Student: The target is a toxin from Alphaproteobacteria: MATDRGYRLSPAADRDLADIWRYTARRWSVEQAESYQDDLAAAFEGLASGRKMGRPVEIRRKGYLKYAVGTHLIFFREAETEIIVVRVLHGKQDPQRHL

The starting binder is a nanobody: QVQLQESGGGLVQAGGSLRLSCTTSGFPFGFGVLSWFRQAPGEEREFVGAISGNGGSTDYADSVKGRFTISRDNAKNTFYLQMNSLKTEDTAVYYCAKTFTSSGYRYASEANYWGQGTQVTVSS

Here is the predicted structure of the unmutated complex.
Amino acid sequence: MATDRGYRLSPAADRDLADIWRYTARRWSVEQAESYQDDLAAAFEGLASGRKMGRPVEIRRKGYLKYAVGTHLIFFREAETEIIVVRVLHGKQDPQRHL
Amino acid sequence: QVQLQESGGGLVQAGGSLRLSCTTSGFPFGFGVLSWFRQAPGEEREFVGAISGNGGSTDYADSVKGRFTISRDNAKNTFYLQMNSLKTEDTAVYYCAKTFTSSGYRYASEANYWGQGTQVTVSS
């Protein structure tokens, strides 16, 4: 938990994650929502540690990266001691309208 | 609406045990860090312990290691602080908090959401 590089959620990303959980639980099940939550959390940890690599955002503000988990894209940027998760958007959402 | 509410505080004799609960709503548990802090009169809030959002790891202040244990129950949206071998120095208002960062959770200034606090009084 205490590592050299961790992650930080923006307030918007925290709301995105809450919405994803509620949607998944309602649509499928609490069990599936928790499993998907675990997948997203593991991705955040992997991106923070450098074990997972993001790709540059094509329609981007400078320095933003993306990484896919399931049907969502994690949008993040790197800072000196952490990554900052800016948004977690459904793959069909337009990142220009949400970033 | 995000809410955190502590319960389970009270008066207990030194050497005794007490379990605090933090009931949460408005966010899933899987991200960031859920922490316990405490504040004695005239002092700043002091880190007590934390559990990662996915439950995979815990961290404790040296002053409570071996005596306090954090656990969670996802079905109830509740985290617990089990306090054993209580000392008069443990007397404080205890707060649960959520921190958006996985690494800065020991600092009260990094917490994003706070509970209302519950009083724990340890008498000799």
């Amino acid at each position: 938990m205490a590592t050299d590089r961790g992650y930080r959620l923006s307030p918007a990303a925290d709301r995105d994650l809450a919405d994803i959980w509620r949607y998944t639980a309602r649509r499928w099940s609490v069990e599936q929502a928790e499993s998907y939550q675990d997948d997203l959390a593991a991705a955040f940890e992997g991106l923070a540690s450098g074990r997972k690599m993001g790709r540059p955002v094509e329609i981007r503000r400078k320095g933003y990266l993306k990484y896919a988990v399931g049907t969502h894209l994690i949008f993040f940027r790197e800072a000196e001691t952490e990554i900052i998760v800016v948004r977690v958007l459904h793959g069909k959402q337009d990142p220009q309208r949400h970033l | 609406q995000v809410q955190l509410q502590e319960s389970g505080g009270g008066l207990v004799q030194a050497g005794g045990s007490l379990r605090l609960s933090c009931t949460t709503s408005g966010f899933p548990f899987g991200f960031g860090v859920l922490s316990w802090f405490r504040q004695a009169p005239g002092e700043e809030r002091e880190f007590v312990g934390a559990i990662s959002g996915n439950g995979g790891s815990t961290d404790y202040a040296d002053s409570v290691k071996g005596r306090f244990t954090i656990s969670r129950d996802n079905a109830k949206n509740t985290f617990y602080l089990q306090m054993n071998s209580l000392k008069t120095e443990d007397t404080a208002v205890y707060y649960c908090a959520k921190t958006f960062t996985s690494s800065g959770y020991r600092y009260a200034s990094e917490a994003n959401y706070w509970g209302q606090g519950t009083q724990v009084t340890v008498s000799s």

Tutor: Every structure and outcome we discuss comes from computation rather than measurement.

Student: Numbering each chain sequentially, I'm considering ordering the binder with Gly32 to Asp and Tyr105 to Trp. Does it bind better or worse than the start?

Tutor: Worse; predicted binding drops. Originally, the Gly32 backbone in CDR1 hydrogen-bonds to target Tyr7, and Tyr105 in CDR3 rests against target Met1. This candidate cannot be placed reliably, and neither mutation can be blamed alone. The start remains the running best.

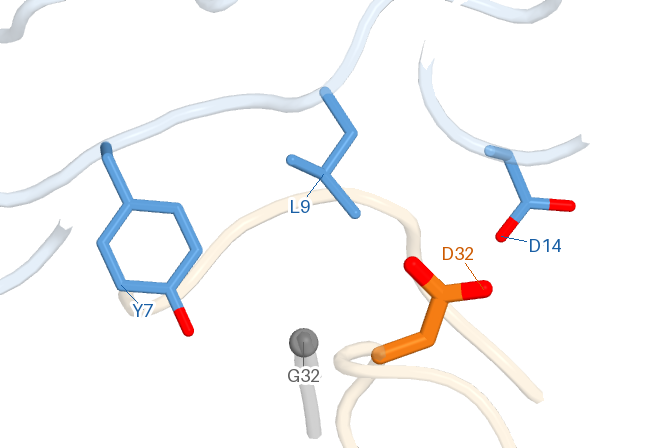
Binder Gly32 to Asp, with the old residue gray, the new one orange, and target Tyr7, Leu9 and Asp14 blue. The close-ups each come from a single predicted structure, whose polar contacts are dashed; the text counts only contacts that most of the models share.

Student: Would Phe31 to Met with Gly53 to His compromise the binder's hold?

Tutor: Unlikely; the hold is predicted to tighten. In CDR1, Met31 keeps phenylalanine's contacts with target Leu17, Gln37, Ala41 and Phe44, trading Leu40 for Leu9. In CDR2, where glycine had no lasting contact, His53 meets target Gln37 and hydrogen-bonds to Asp38, as binder Asn54 now does too. Binder Gly32 and Thr101 lose hydrogen bonds to target Tyr7. Flexible hydrophobic packing and new polar contacts may both help. Both mutations carry forward.

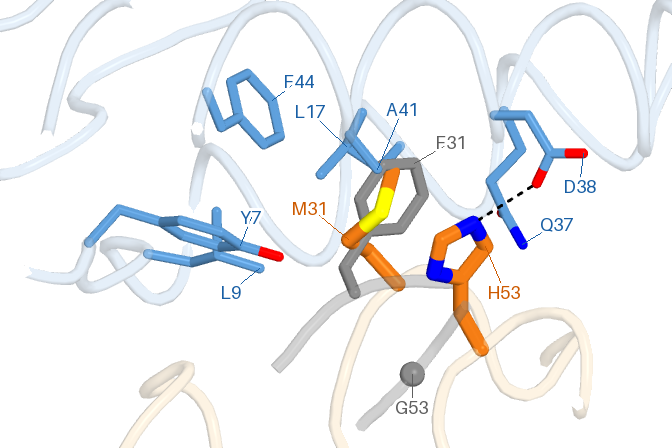
Binder Phe31 to Met and Gly53 to His, with target Leu9, Leu17, Gln37, Asp38 and Phe44.

Student: With Phe100 to Tyr and Tyr105 to His in CDR3, is binding tightened or loosened?

Tutor: Loosened, by the look of the prediction. Like phenylalanine, Tyr100 makes a backbone hydrogen bond with target Leu9 and touches Leu9, Pro11 and Asp14. Binder position 105 has no steady contact either way. Binder Pro28 loses target Ala18, but little else explains the decline.

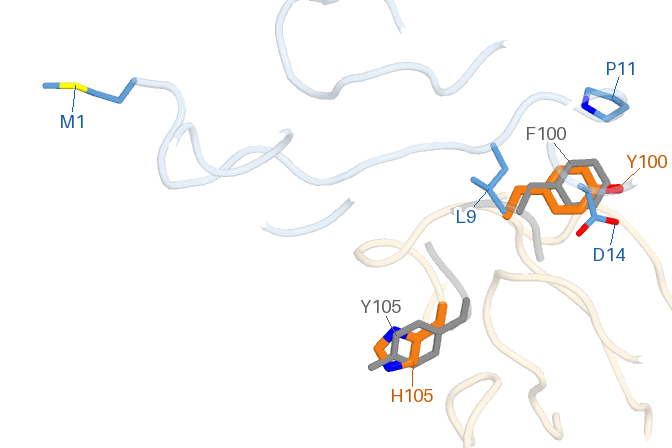
Binder Phe100 to Tyr and Tyr105 to His, with target Met1, Leu9, Pro11 and Asp14.

Student: Does the Lys98 to His variant bind more tightly than the running best?

Tutor: No; computed binding is weaker. Lys98 in CDR3 forms a salt bridge with target Asp14, whereas histidine, shorter and mostly neutral, finds no stable partner. Other contacts shift, including binder Asn54 releasing target Asp38, but the missing charge pair is the likeliest cause.

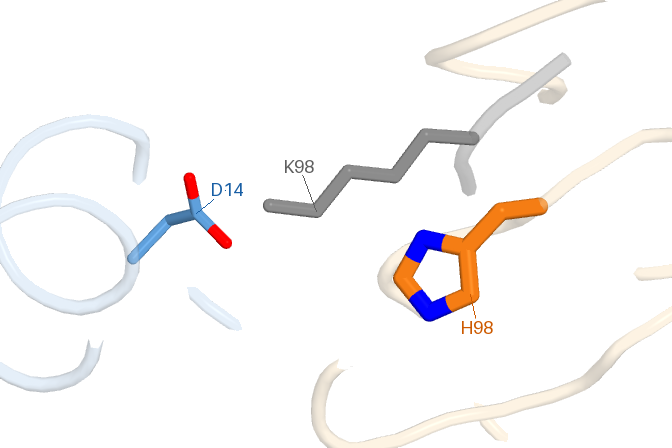
Binder Lys98 to His, with target Asp14.

Student: Can the Phe100 to Trp variant out-bind the running best?

Tutor: No, it is predicted to fall far short. Phenylalanine lies against target Leu9, Pro11 and Asp14, while the tryptophan candidate has no dependable binding arrangement. The larger ring may fit poorly, though there are no new contacts to confirm that.

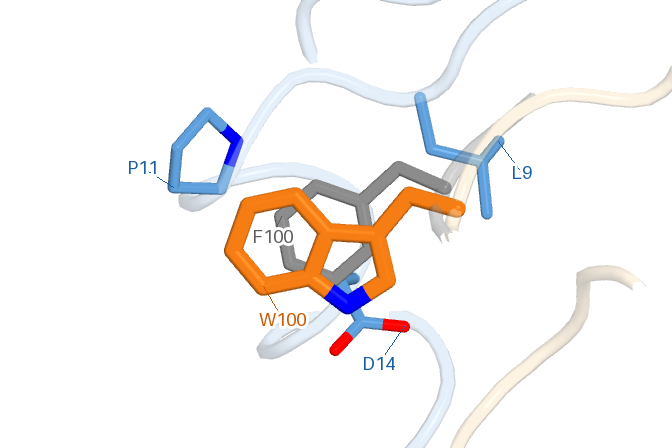
Binder Phe100 to Trp, with target Leu9, Pro11 and Asp14.

Student: Is the binder improved by Ile51 to Pro and Asn54 to Arg in CDR2?

Tutor: It appears not; modelled binding worsens. Asn54's hydrogen bond to target Asp38 gives way to an arginine salt bridge with target Glu45, and binder His53 loses both its partners. Neither residue at binder position 51 holds the target, although proline could distort the backbone.

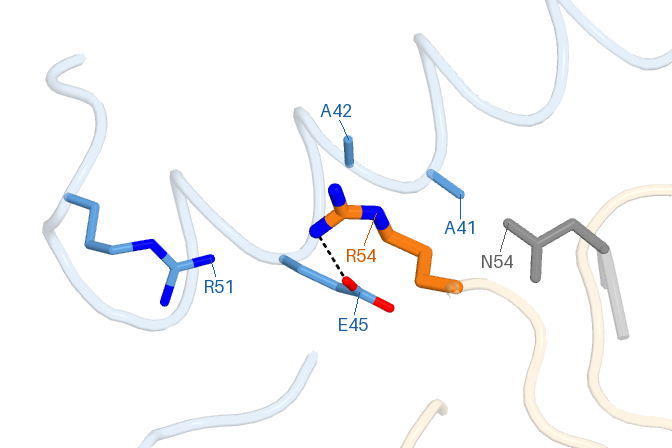
Binder Asn54 to Arg, with the old binder laid onto the new pose beside target Ala41, Ala42, Glu45 and Arg51.

Student: Suppose I order His53 to Gln with Asn54 to Arg. Is that a better or worse binder than the running best?

Tutor: Worse; binding is expected to drop. Arg54 replaces asparagine's hydrogen bond to target Asp38 with a salt bridge and touches Ala41, but Gln53 retains none of histidine's contacts. A new charge pair evidently need not improve the whole loop's fit.

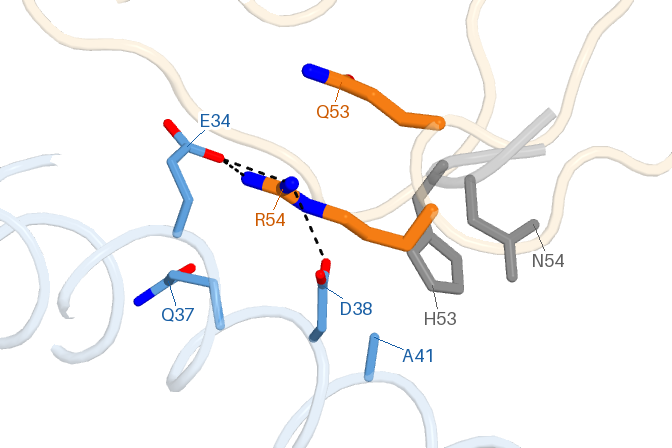
Binder His53 to Gln and Asn54 to Arg, with the old binder laid onto the new pose beside target Glu34, Gln37, Asp38 and Ala41.

Student: Would His53 to Gln alone compromise the binder's hold?

Tutor: Yes, the prediction suggests so. Glutamine preserves the contacts with target Gln37 and Asp38, even adding a hydrogen bond to Gln37 and packing against Ala41, while binder Met31 loses target Leu9. The contacts don't clearly explain this result; extra hydrogen bonds are no guarantee.

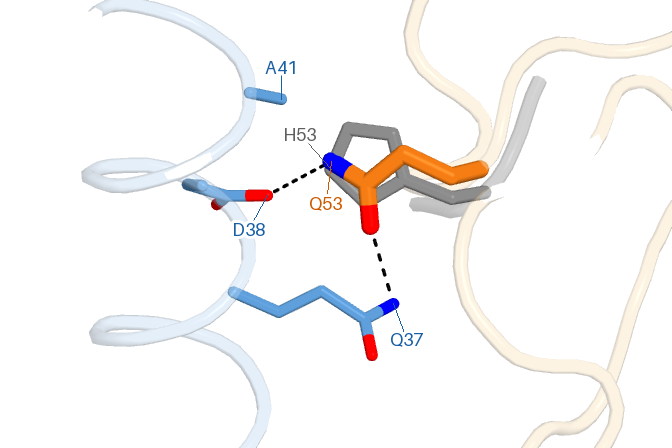
Binder His53 to Gln, with target Gln37, Asp38 and Ala41.

Student: Does His53 to Phe tighten or loosen the binder's grip?

Tutor: It loosens the predicted grip greatly. Histidine's contacts with target Gln37 and Asp38 give way to an uncertain placement. Phenylalanine offers a ring but cannot donate a side-chain hydrogen bond, which plausibly makes it a poor neighbour for that aspartate.

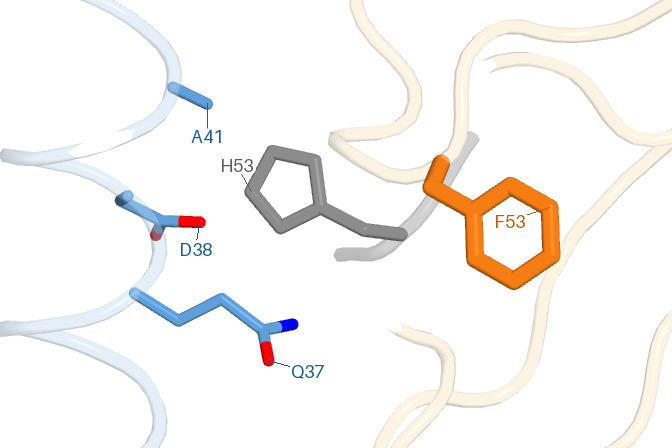
Binder His53 to Phe, with target Gln37, Asp38 and Ala41.

Student: Does the candidate with Ser57 to Phe and Thr101 to Ser bind more tightly than the running best?

Tutor: Yes, it is predicted to bind more tightly. In CDR3, Thr101 leans on target Arg8, whereas the smaller serine only grazes Tyr7, Arg8 and Glu82. Position 57 in CDR2 has no persistent contact before or after, and binder Met31 loses target Leu9. The contacts leave the gain unexplained, and neither mutation earns sole credit. Both join the running best.

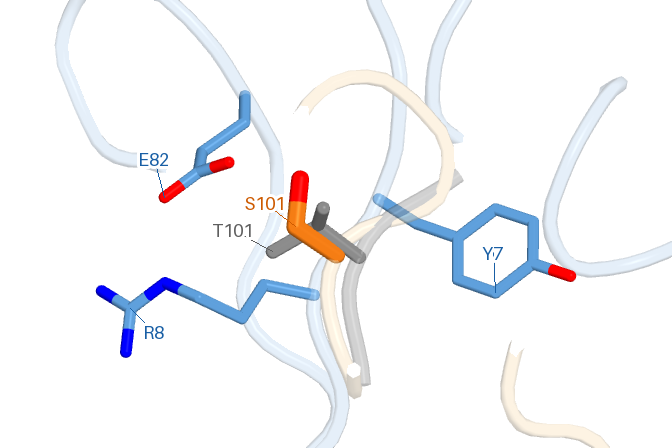
Binder Thr101 to Ser, with target Tyr7, Arg8 and Glu82.

Student: Can a candidate with Gly30 to Ile and Phe100 to Trp out-bind that design?

Tutor: No, its computed binding falls far short. In CDR1, Gly30 only brushes target Ala18 and Gln37, while isoleucine packs against Trp21 and Gln37. Binder Trp100 adds a hydrogen bond to target Asp14 but loses Ser10. Binder Pro28 and Ala75 also part from target Arg22 and Val30, respectively. Tryptophan is suspect given its earlier result alone, though isoleucine may contribute.

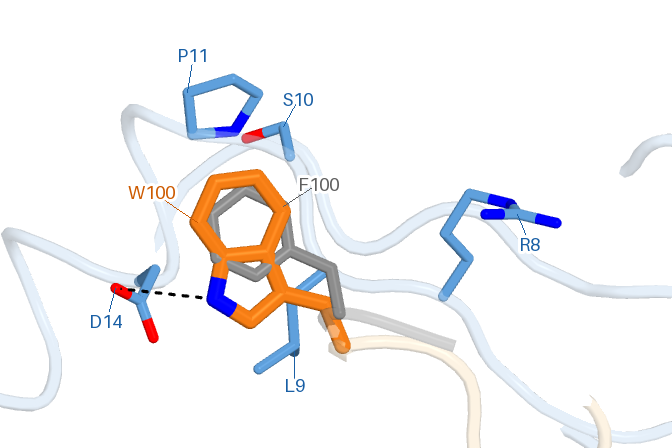
Binder Phe100 to Trp, with target Arg8, Leu9, Ser10, Pro11 and Asp14.

Student: Is the binder improved by Asn54 to Asp?

Tutor: It appears not; predicted binding worsens sharply. Asparagine hydrogen-bonds to target Asp38, whereas aspartate puts a negative charge beside it. Binder Ala75 also loses target Val30. Since the two side chains have nearly the same shape, exchanging a hydrogen bond for repulsion is the probable explanation.

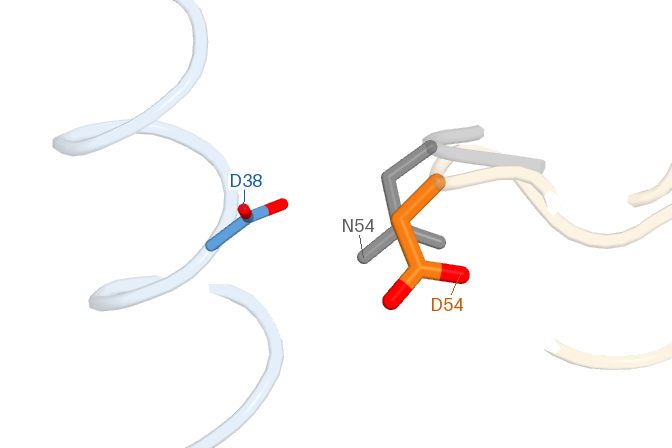
Binder Asn54 to Asp, with target Asp38.

Student: I'm weighing an order for Met31 to Phe with Ser101 to Thr. Does it bind better or worse than the running best?

Tutor: Much worse; modelled binding drops steeply. Binder Phe31 adds target Leu9 to methionine's contacts, and Thr101 turns serine's glancing touch into packing against target Arg8, while binder Ala75 loses target Val30. These bulkier starting residues may shift how the binder sits, but their effects aren't separated.

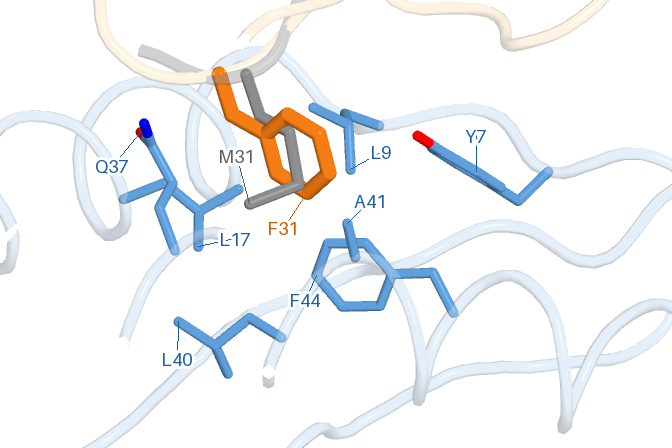
Binder Met31 to Phe, with target Leu9, Leu17, Gln37, Leu40, Ala41 and Phe44.

Student: Would Asn54 to Arg with Ser102 to Trp compromise the binder's hold?

Tutor: Yes, severely, according to the prediction. Ser102 in CDR3 nestles against target Tyr7 and hydrogen-bonds to its backbone through both backbone and hydroxyl, while Asn54 engages target Asp38. No trustworthy arrangement emerges afterward. Tryptophan lacks that hydroxyl and may crowd the strand, although arginine also appears in other weaker candidates.

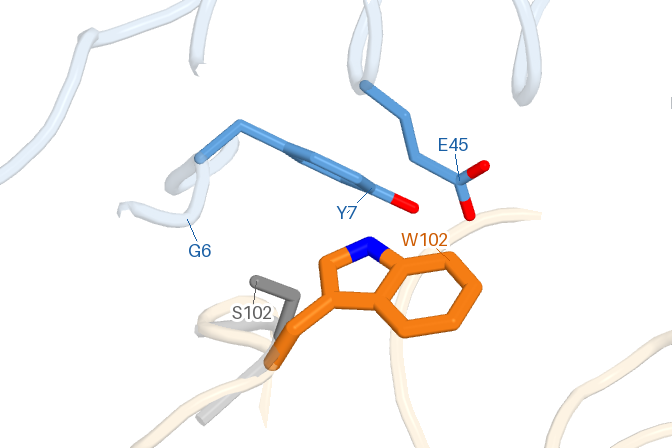
Binder Ser102 to Trp, with the variant laid onto the earlier design's pose beside target Gly6, Tyr7 and Glu45.

Student: With Phe100 to Leu in the binder, is binding tightened or loosened?

Tutor: Tightened, going by the prediction. Leucine keeps the backbone hydrogen bond with target Leu9 and the packing against Leu9 and Asp14, giving up Ser10 and Pro11. Since tyrosine and tryptophan both appear in weaker candidates, a smaller hydrophobic side chain seems to suit this spot. This becomes the running best.

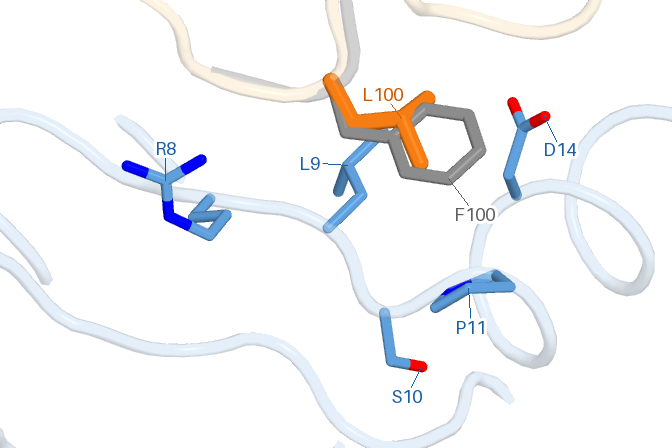
Binder Phe100 to Leu, with target Arg8, Leu9, Ser10, Pro11 and Asp14.

Student: Does the binder hold more tightly with Gly30 to Ser and Met31 to Phe?

Tutor: No; binding is expected to be weaker. Serine hydrogen-bonds to target Asp14 and rests on Ala18, both of which glycine merely skims, and phenylalanine adds target Leu9 and Leu40. However, binder Phe27, Pro28 and His53 lose their respective contacts with target Arg22, Ala18 and Asp38. Local gains may come at their neighbours' expense.

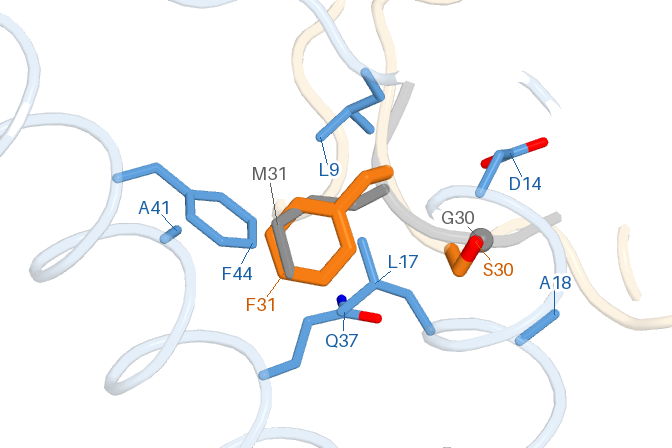
Binder Gly30 to Ser and Met31 to Phe, with target Leu9, Asp14, Leu17, Ala18 and Phe44.

Student: Can the variant with His53 to Gly and Ser101 to Thr out-bind the running best?

Tutor: No, it falls short in the prediction. Histidine's hydrogen bond to target Asp38 is replaced by a glycine backbone bond to Gln37, and threonine again presses on target Arg8 where serine scarcely reaches. Binder Asn54 shifts its packing from target Asp38 to Gln37, and framework Asn74 stops packing against target Glu34. A reduced hold on Asp38 may matter, but either mutation could contribute.

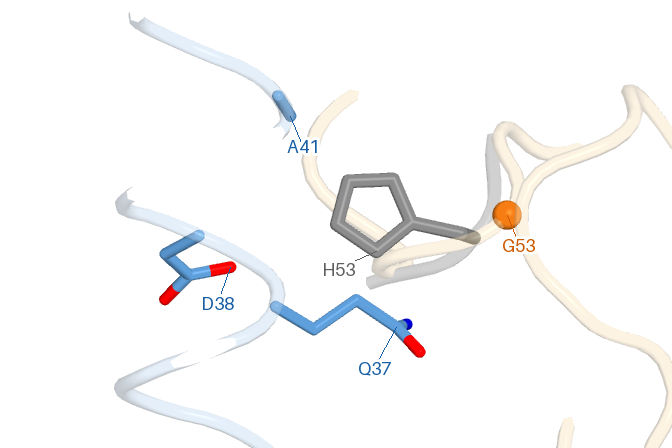
Binder His53 to Gly, with target Gln37, Asp38 and Ala41.

Student: Which design is best overall?

Tutor: The one carrying Phe31 to Met, Gly53 to His, Ser57 to Phe, Phe100 to Leu and Thr101 to Ser. It is predicted to bind far better than the start, with a confidently modelled interface.

Its sequence is: QVQLQESGGGLVQAGGSLRLSCTTSGFPFGMGVLSWFRQAPGEEREFVGAISHNGGFTDYADSVKGRFTISRDNAKNTFYLQMNSLKTEDTAVYYCAKTLSSSGYRYASEANYWGQGTQVTVSS

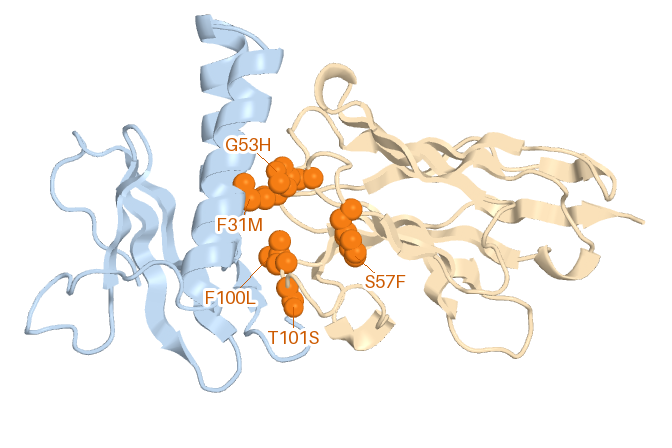
The whole final complex, with the target pale blue, the binder pale orange and side chains that differ from the start as orange spheres.

Student: What does this target want from a binder?

Tutor: In CDR3, the predictions favor modestly sized Leu100 and small Ser102, whose backbones pair with target Leu9 and Tyr7. Complementary charges flank them: binder Lys98 meets target Asp14, and binder Glu110 meets target Arg8.

In CDR1, they favor designs with flexible, hydrophobic Met31 against target Leu17, Gln37, Ala41 and Phe44. In CDR2, they favor His53 and Asn54 as hydrogen-bond donors to target Asp38. Binder Phe27, Pro28, Asn74 and Ala75 extend the contact across the target's helices. Binder Met31, Phe57 and Ser101 are never changed alone, so their individual value remains uncertain.

On the binder, the predictions argue against a negative charge at 54, tryptophan at 100, phenylalanine or glutamine at 53, and giving up the positive charge at 98. Candidates with Arg54 also consistently fare worse. Overall, they favor keeping these contacts intact together over adding bulk to gain one more.